# Fitting a minibinder to an EthD domain-containing protein

The binder covered a largely nonpolar surface on an EthD domain-containing protein from Nocardioides. There, phenylalanines from the target's strands lay beside a helical stretch rich in alanine and glycine, with acidic residues around the edges.

Target sequence: MFTVTFVLHEKSGSDRSEALQYWRTTHADVVRRVPGVAHYVQQHALGAPEGEPPFLGVASLSFADEAAFGVAAGSEEFAAAVADVANFADADRLPTAFTEDVVIVG

Starting binder, a 93-residue minibinder: MRRRREEIEREIKELRKEIVKEVKKLLEEADDPDDRLALLKLFLRFIMAVILAKQKNDDEEFERMVEKVRKLAKDLRRLIRKLRRKVRRRRRQ

Modelled complex:
């Protein structure tokens, strides 16, 4: 599996609860249209030990291999999904990495 | 103004189309996983920059982001040419 992982941040002045609801519903439907997604996981930040959570959450999209990701990343559906982030999160603070799941305890 | 912005957006759209084709083809041909990852890192940066540029309402911010898009495209095409030469050399051997 080849995974791309995004760390999402709160948009200034937005309601956190509304952002998370949009992400799990409307945005999830947009992501479902991306070709070749084998797994899509949203991790919603529920809180932090002190103060506000440092991020809104983490999204992971997994593909069979690099070629499948290349097809997806070049698609209009992927462009639409990334563009939709601005509707619920800070699109200017979207740290991104390619990741691999290393399952220690299943 | 508006006409200049629309012209730049058409340019970026065509550039994206060309780069997407080149990257897809090269991913099928490149055998070295480090090369594929390097290509995908720069490709994703380019794609993200294109998307973010379109979202800038301020003309100055738009133009600054377009400069970033053009630089990434130039760097990406340079990497594509380098990797194609590497693929051709390996196929001759």

The binder's second helix supplied most of the contacts, with its first helix alongside. Each round made substitutions in the running best and was compared with it. All structures and outcomes came from computational prediction, and none was confirmed by experiment.

## The patch around target Phe2 and its rim

Round 1 combined L27K and L40V. Binder Leu27, in the first helix, only grazed target Glu66, Ala67 and Gly70, while Leu40, in the second, rested against target Phe2, Glu66, Phe69 and Phe98. Predicted binding was far weaker. The variant could not be placed reliably on the target, so its contacts offered no explanation, and neither substitution could be singled out.

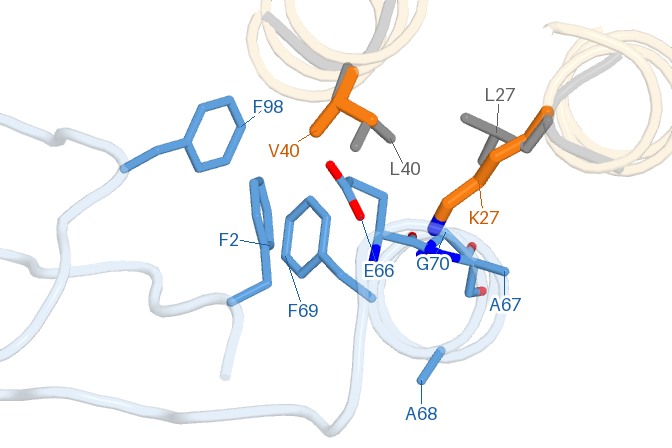
L40V and L27K, laid onto the earlier pose near target Phe2, Glu66, Phe69 and Phe98, with old side chains gray, new ones orange and target residues blue. These views use one predicted model apiece and draw its polar contacts as dashes; a bond that most other predictions lack is treated as absent in the text.

Round 2 made V20I and K24F in the first helix, where Val20 touched target Gly74 and Lys24 touched target Val71. The variant ranked lower. Both larger nonpolar residues kept the same partners, so the extra bulk apparently bought nothing, though the contacts did not explain the decline.

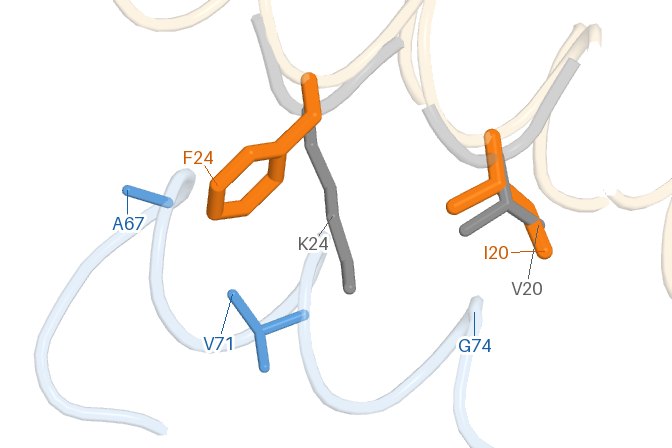
K24F and V20I beside target Ala67, Val71 and Gly74.

Round 3 paired K24M with K56D. Lys24 lay against target Val71, and Lys56, in a binder loop, formed a salt bridge with target Asp92. Predicted binding was essentially unchanged, and the starting design remained the running best. Met24 added target Ala67 and Gly70, and binder Leu27 settled against target Glu66, while Asp56 had no lasting partner. Either the gains offset the lost bridge or neither mattered much.

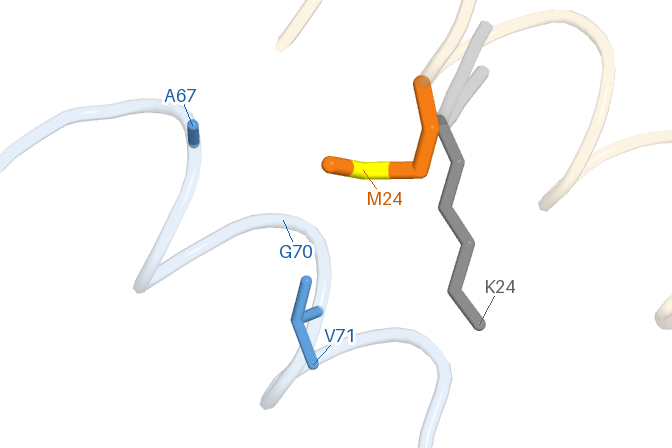
K24M beside target Ala67, Gly70 and Val71.

Round 4 tested L40A alone, shortening the leucine that met target Phe2, Glu66, Phe69 and Phe98. Predicted binding was stronger, and this variant became the running best. Ala40 still reached all three phenylalanines but left Glu66, against which binder Leu27 and Arg36 now rested. A methyl group probably let the helices seat more comfortably, and alanine also favors helical structure.

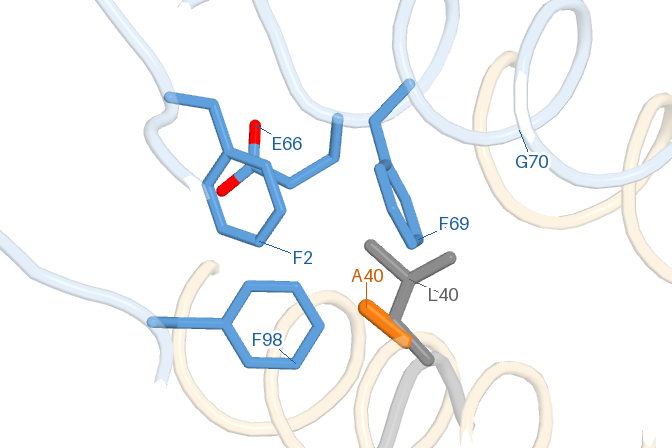
L40A among target Phe2, Glu66, Phe69, Gly70 and Phe98.

Round 5 introduced A40W where the alanine faced those three target phenylalanines. The design ranked far lower. Trp40 touched all three plus target Gly70 and Glu66, even hydrogen bonding to the glutamate. However, binder Lys24 lost target Val71, and Leu27 and Arg36 lost their packing against Glu66. The large ring likely propped the surfaces apart: a residue can gain contacts at its neighbors' expense.

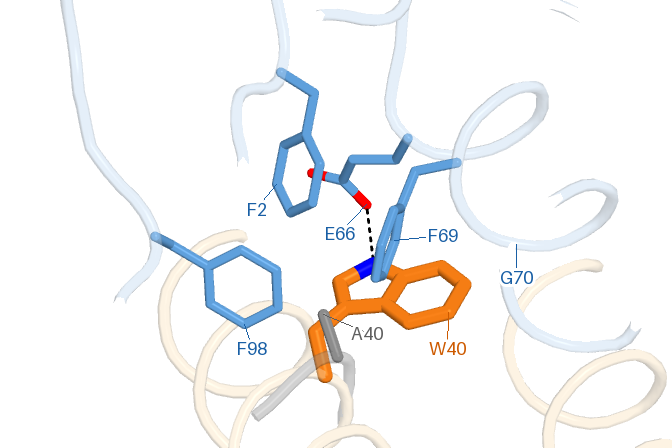
A40W among target Phe2, Glu66, Phe69, Gly70 and Phe98.

In round 6, R36K replaced a second-helix arginine that leaned on target Glu66 and formed a salt bridge with it. Predicted binding held steady. Lysine preserved both interactions, suggesting that either long, positive side chain could serve. The running best kept its arginine.

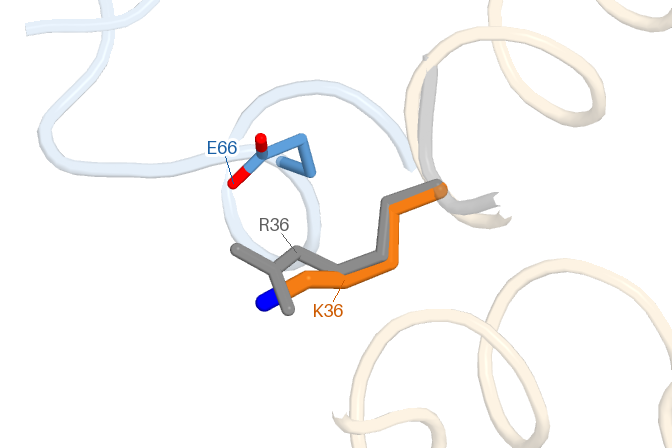
R36K beside target Glu66.

Round 7 joined R36Q, at that same salt bridge, to K41Y, where the binder's lysine lay against target Phe98. Predicted binding was reduced. Gln36 still touched Glu66 but could not pair charges with it, while Tyr41 retained the Phe98 contact. The missing bridge was a plausible cause, although the tyrosine could have contributed.

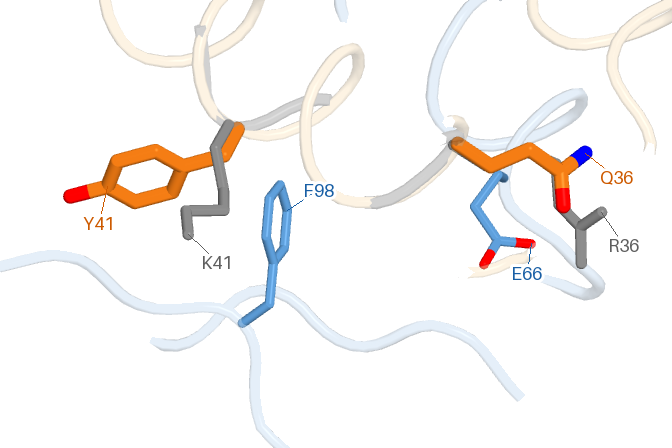
R36Q and K41Y with target Glu66 and Phe98.

## Along the target's helical stretch

Round 8 combined R16K and A40I. Arg16, in the binder's first helix, hydrogen bonded to the backbone of target Gly74 and Ser75 and formed a salt bridge with target Glu76; Ala40 faced the three phenylalanines. The variant ranked far lower. Lys16 retained only the bridge. Ile40 added target Glu66, but binder Arg36 lost its packing there, and Leu37 lost target Phe2 and Phe98. Isoleucine, like the valine of round 1, branches near the backbone and may have crowded this spot, though neither was tested alone.

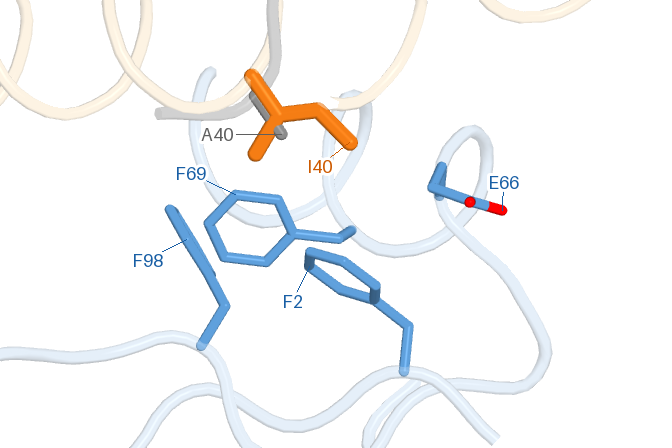
A40I among target Phe2, Glu66, Phe69 and Phe98.

Round 9 made L27I and F43I. Binder Leu27 touched target Glu66, and Phe43, in the second helix, covered target Gly70 and Ala73. Predicted binding was much weaker. Ile27 moved to target Ala67, and Ile43 only brushed target Phe69 and Ala73. Binder Arg16 also lost its bond to target Gly74, and Lys24 lost target Val71. A flat ring may suit a surface of small residues better than isoleucine does, but the two effects could not be separated.

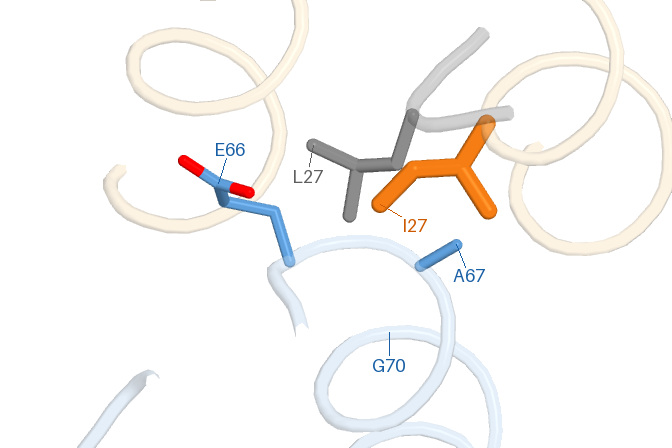
L27I near target Glu66, Ala67 and Gly70.

Round 10 brought together K41E and I51V in the second helix. Lys41 met target Phe98, and Ile51 sat against target Ala79, Val82 and Ala83. Predicted binding was improved, and both substitutions entered the running best. The new residues kept the same partners, while binder Met48 shifted from target Val82 to Leu94. The smaller valine may have eased the fit, or the reversed charge may have helped; the contacts did not settle which.

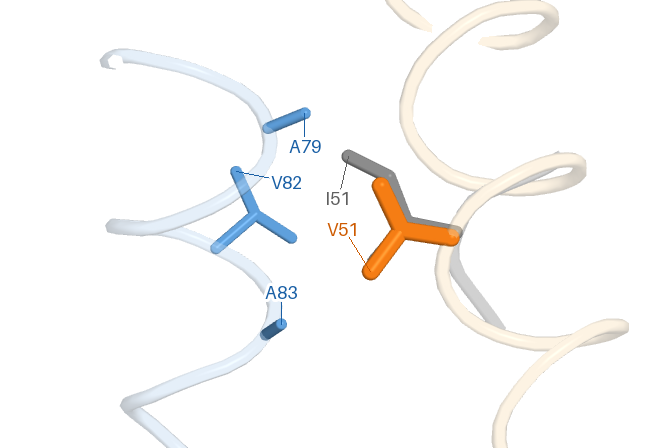
I51V against target Ala79, Val82 and Ala83.

Round 11 tried R16K with K24V. Arg16 held target Gly74, Ser75 and Glu76, and Lys24 touched target Val71. The ranking stayed about level, so neither was kept. Lys16 again made only the salt bridge, while Val24 added target Gly70. Binder Leu27 and Glu28 gained target Ala67, Phe43 gained Gly70, and Leu52 lost target Ala91. That Lys16 was tolerated here pointed toward A40I as the trouble in round 8, though the backgrounds differed.

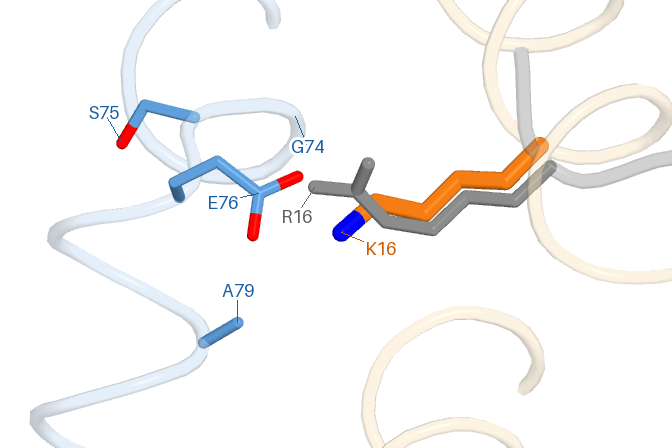
R16K near target Gly74, Ser75, Glu76 and Ala79.

## The second helix and the first helix's outer positions

In round 12, L44N changed a second-helix leucine nestled among target Phe69, Phe78 and Phe98. Predicted binding was far weaker, and the binder shifted position. Asn44 lost Phe78 and hydrogen bonded to the backbone of target Glu66. Binder Leu37 and Ile47 found new contacts, but Val20, Lys24 and Leu27 lost theirs, and Glu41 came near the like-charged Glu66. A polar amide was probably a poor match for this aromatic cluster.

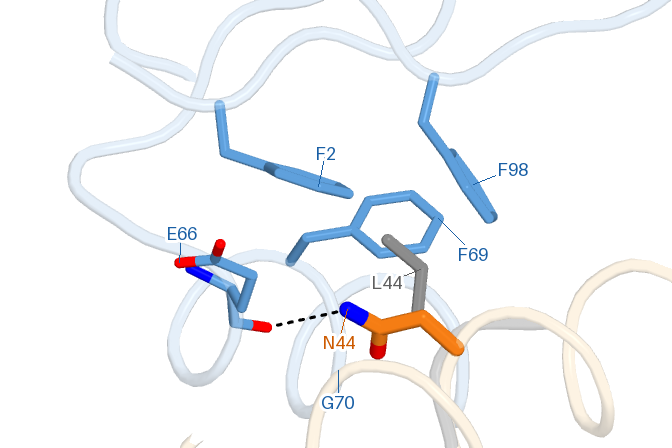
L44N near target Phe2, Glu66, Phe69, Gly70 and Phe98, with the old binder laid onto the new pose.

Round 13 made K17A at a first-helix position with no persistent target contact. Predicted binding did not change appreciably, and the lysine stayed. Alanine likewise touched nothing on the target, as expected away from the interface.

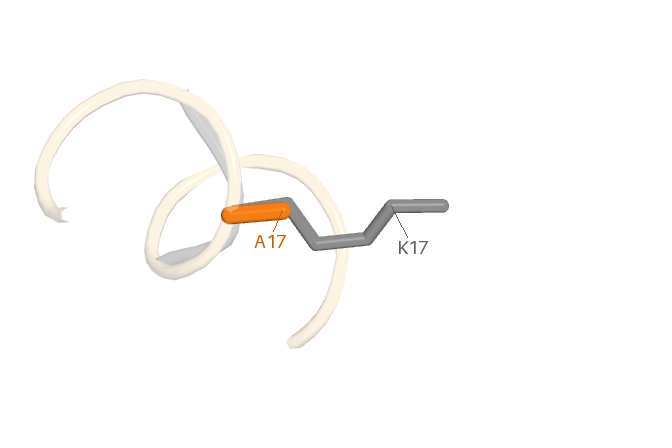
K17A, with no target residue close enough to be drawn.

Round 14 paired E18R with M48I. Glu18, in the first helix, had no regular target partner, whereas Met48, in the second, reached target Phe6 and Leu94. The variant ranked about the same and was set aside. Arg18 remained out of contact, and Ile48 only skimmed target Phe6, Val82 and Thr96. Close packing at position 48 therefore seemed dispensable.

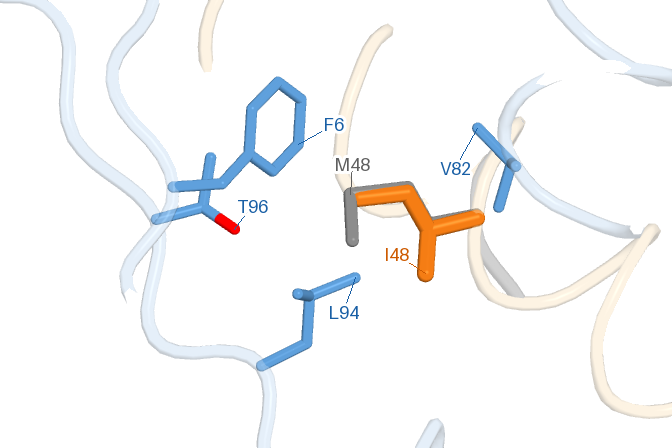
M48I near target Phe6, Val82, Leu94 and Thr96.

Round 15 combined M48F and V51M. Met48 touched target Phe6 and Leu94, and Val51 touched target Ala79, Val82 and Ala83. Predicted binding was sharply reduced. Phe48 kept Phe6 but traded Leu94 for target Val82 and Thr96, and Met51 lost Ala79. Binder Lys24 gained target Gly70, while Leu52 lost target Ala91. Two larger residues a helical turn apart may have overfilled the space, though either could have been responsible.

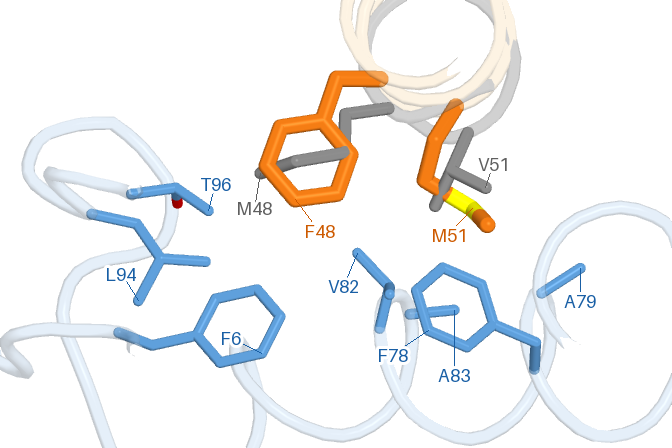
M48F and V51M near target Phe6, Ala79, Val82, Ala83, Leu94 and Thr96.

## Around the perimeter

Round 16 made K24V and Q55L. Lys24 touched target Val71, and Gln55, at the end of the second helix, hydrogen bonded to the backbone of target Ala83. Predicted binding was unchanged, and the running best stood. Leu55 replaced the bond with nonpolar contact, Val24 and binder Phe43 gained target Gly70, and Leu27 gained target Ala67. The added packing may have balanced the lost bond.

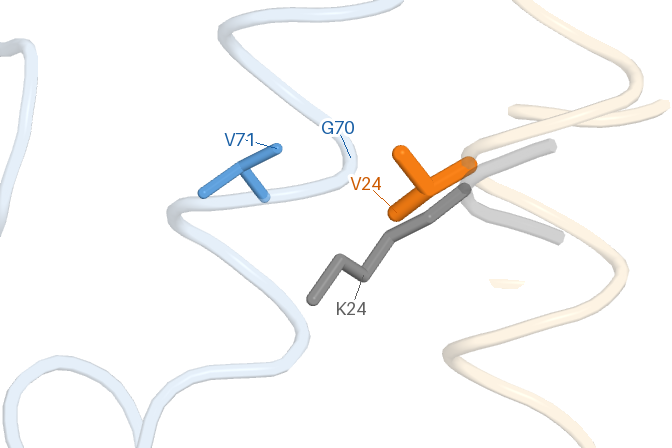
K24V beside target Gly70 and Val71.

Round 17 combined R16N and R36K, altering the arginines that held target Gly74, Ser75 and Glu76 on one side and target Glu66 on the other. The ranking hardly moved, and neither was adopted. Lys36 maintained its bridge, but Asn16 made no lasting contact. Arg16's polar interactions apparently added little, perhaps because water competes for such partners at an edge.

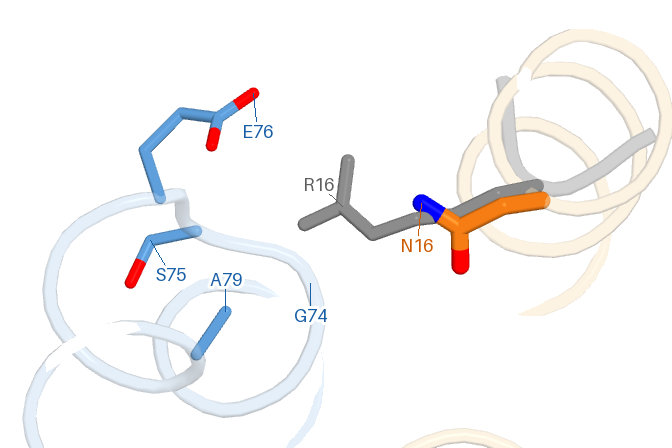
R16N near target Gly74, Ser75, Glu76 and Ala79.

Round 18 tested K24E and K74R. Lys24 lay against target Val71, while Lys74, in the binder's third helix, had no stable target contact. Predicted binding stayed much the same. Glu24 still touched Val71, Arg74 remained out of contact, and binder Phe43 gained target Gly70. Charge at position 24 seemed to matter little.

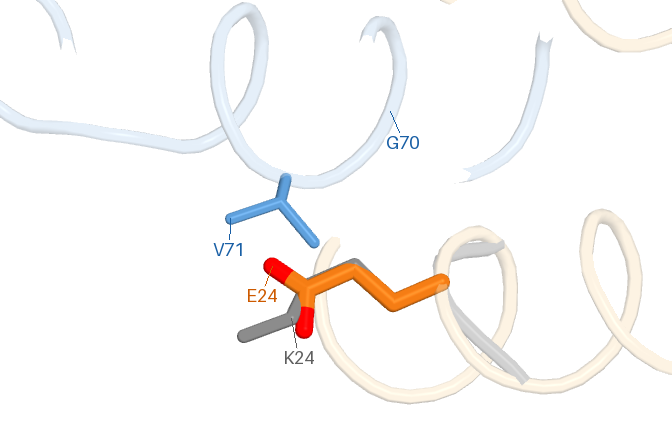
K24E beside target Gly70 and Val71.

## What the target wants from a binder

The best design overall came from round 10 and carried L40A, K41E and I51V. It ranked far higher than the start, with a confidently predicted interface.

Final sequence: MRRRREEIEREIKELRKEIVKEVKKLLEEADDPDDRLALAELFLRFIMAVVLAKQKNDDEEFERMVEKVRKLAKDLRRLIRKLRRKVRRRRRQ

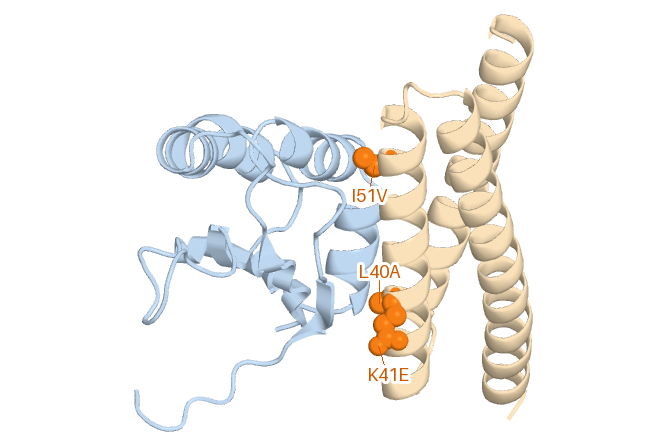
The whole final complex, with the target pale blue, the binder pale orange and side chains that differ from the start as orange spheres.

The predictions favored a closely fitted, nonpolar second helix over the target's phenylalanines. The clearest evidence, from single substitutions, supported a small alanine at binder position 40 and a hydrophobic leucine at 44. Binder Leu37, Ile47 and Leu52 extended that face but were never varied.

Paired substitutions gave more tentative support to Phe43 and Leu27 along the target's helical stretch, to compact Val51 together with Glu41, and to methionine or isoleucine at 48. Arginine or lysine at 36 suited target Glu66. Binder positions 16, 55 and 56 tolerated losing their polar contacts in the combinations tried, and 24 accepted several kinds of side chain.

The predictions argued against great bulk at 40 and a polar residue at 44. Less certainly, they disfavored branching near the backbone at 40 and the pairs I27/I43, F48/M51, I20/F24 and Q36/Y41. On this surface, predicted binding seemed to depend more on letting the helices sit snugly than on adding contacts.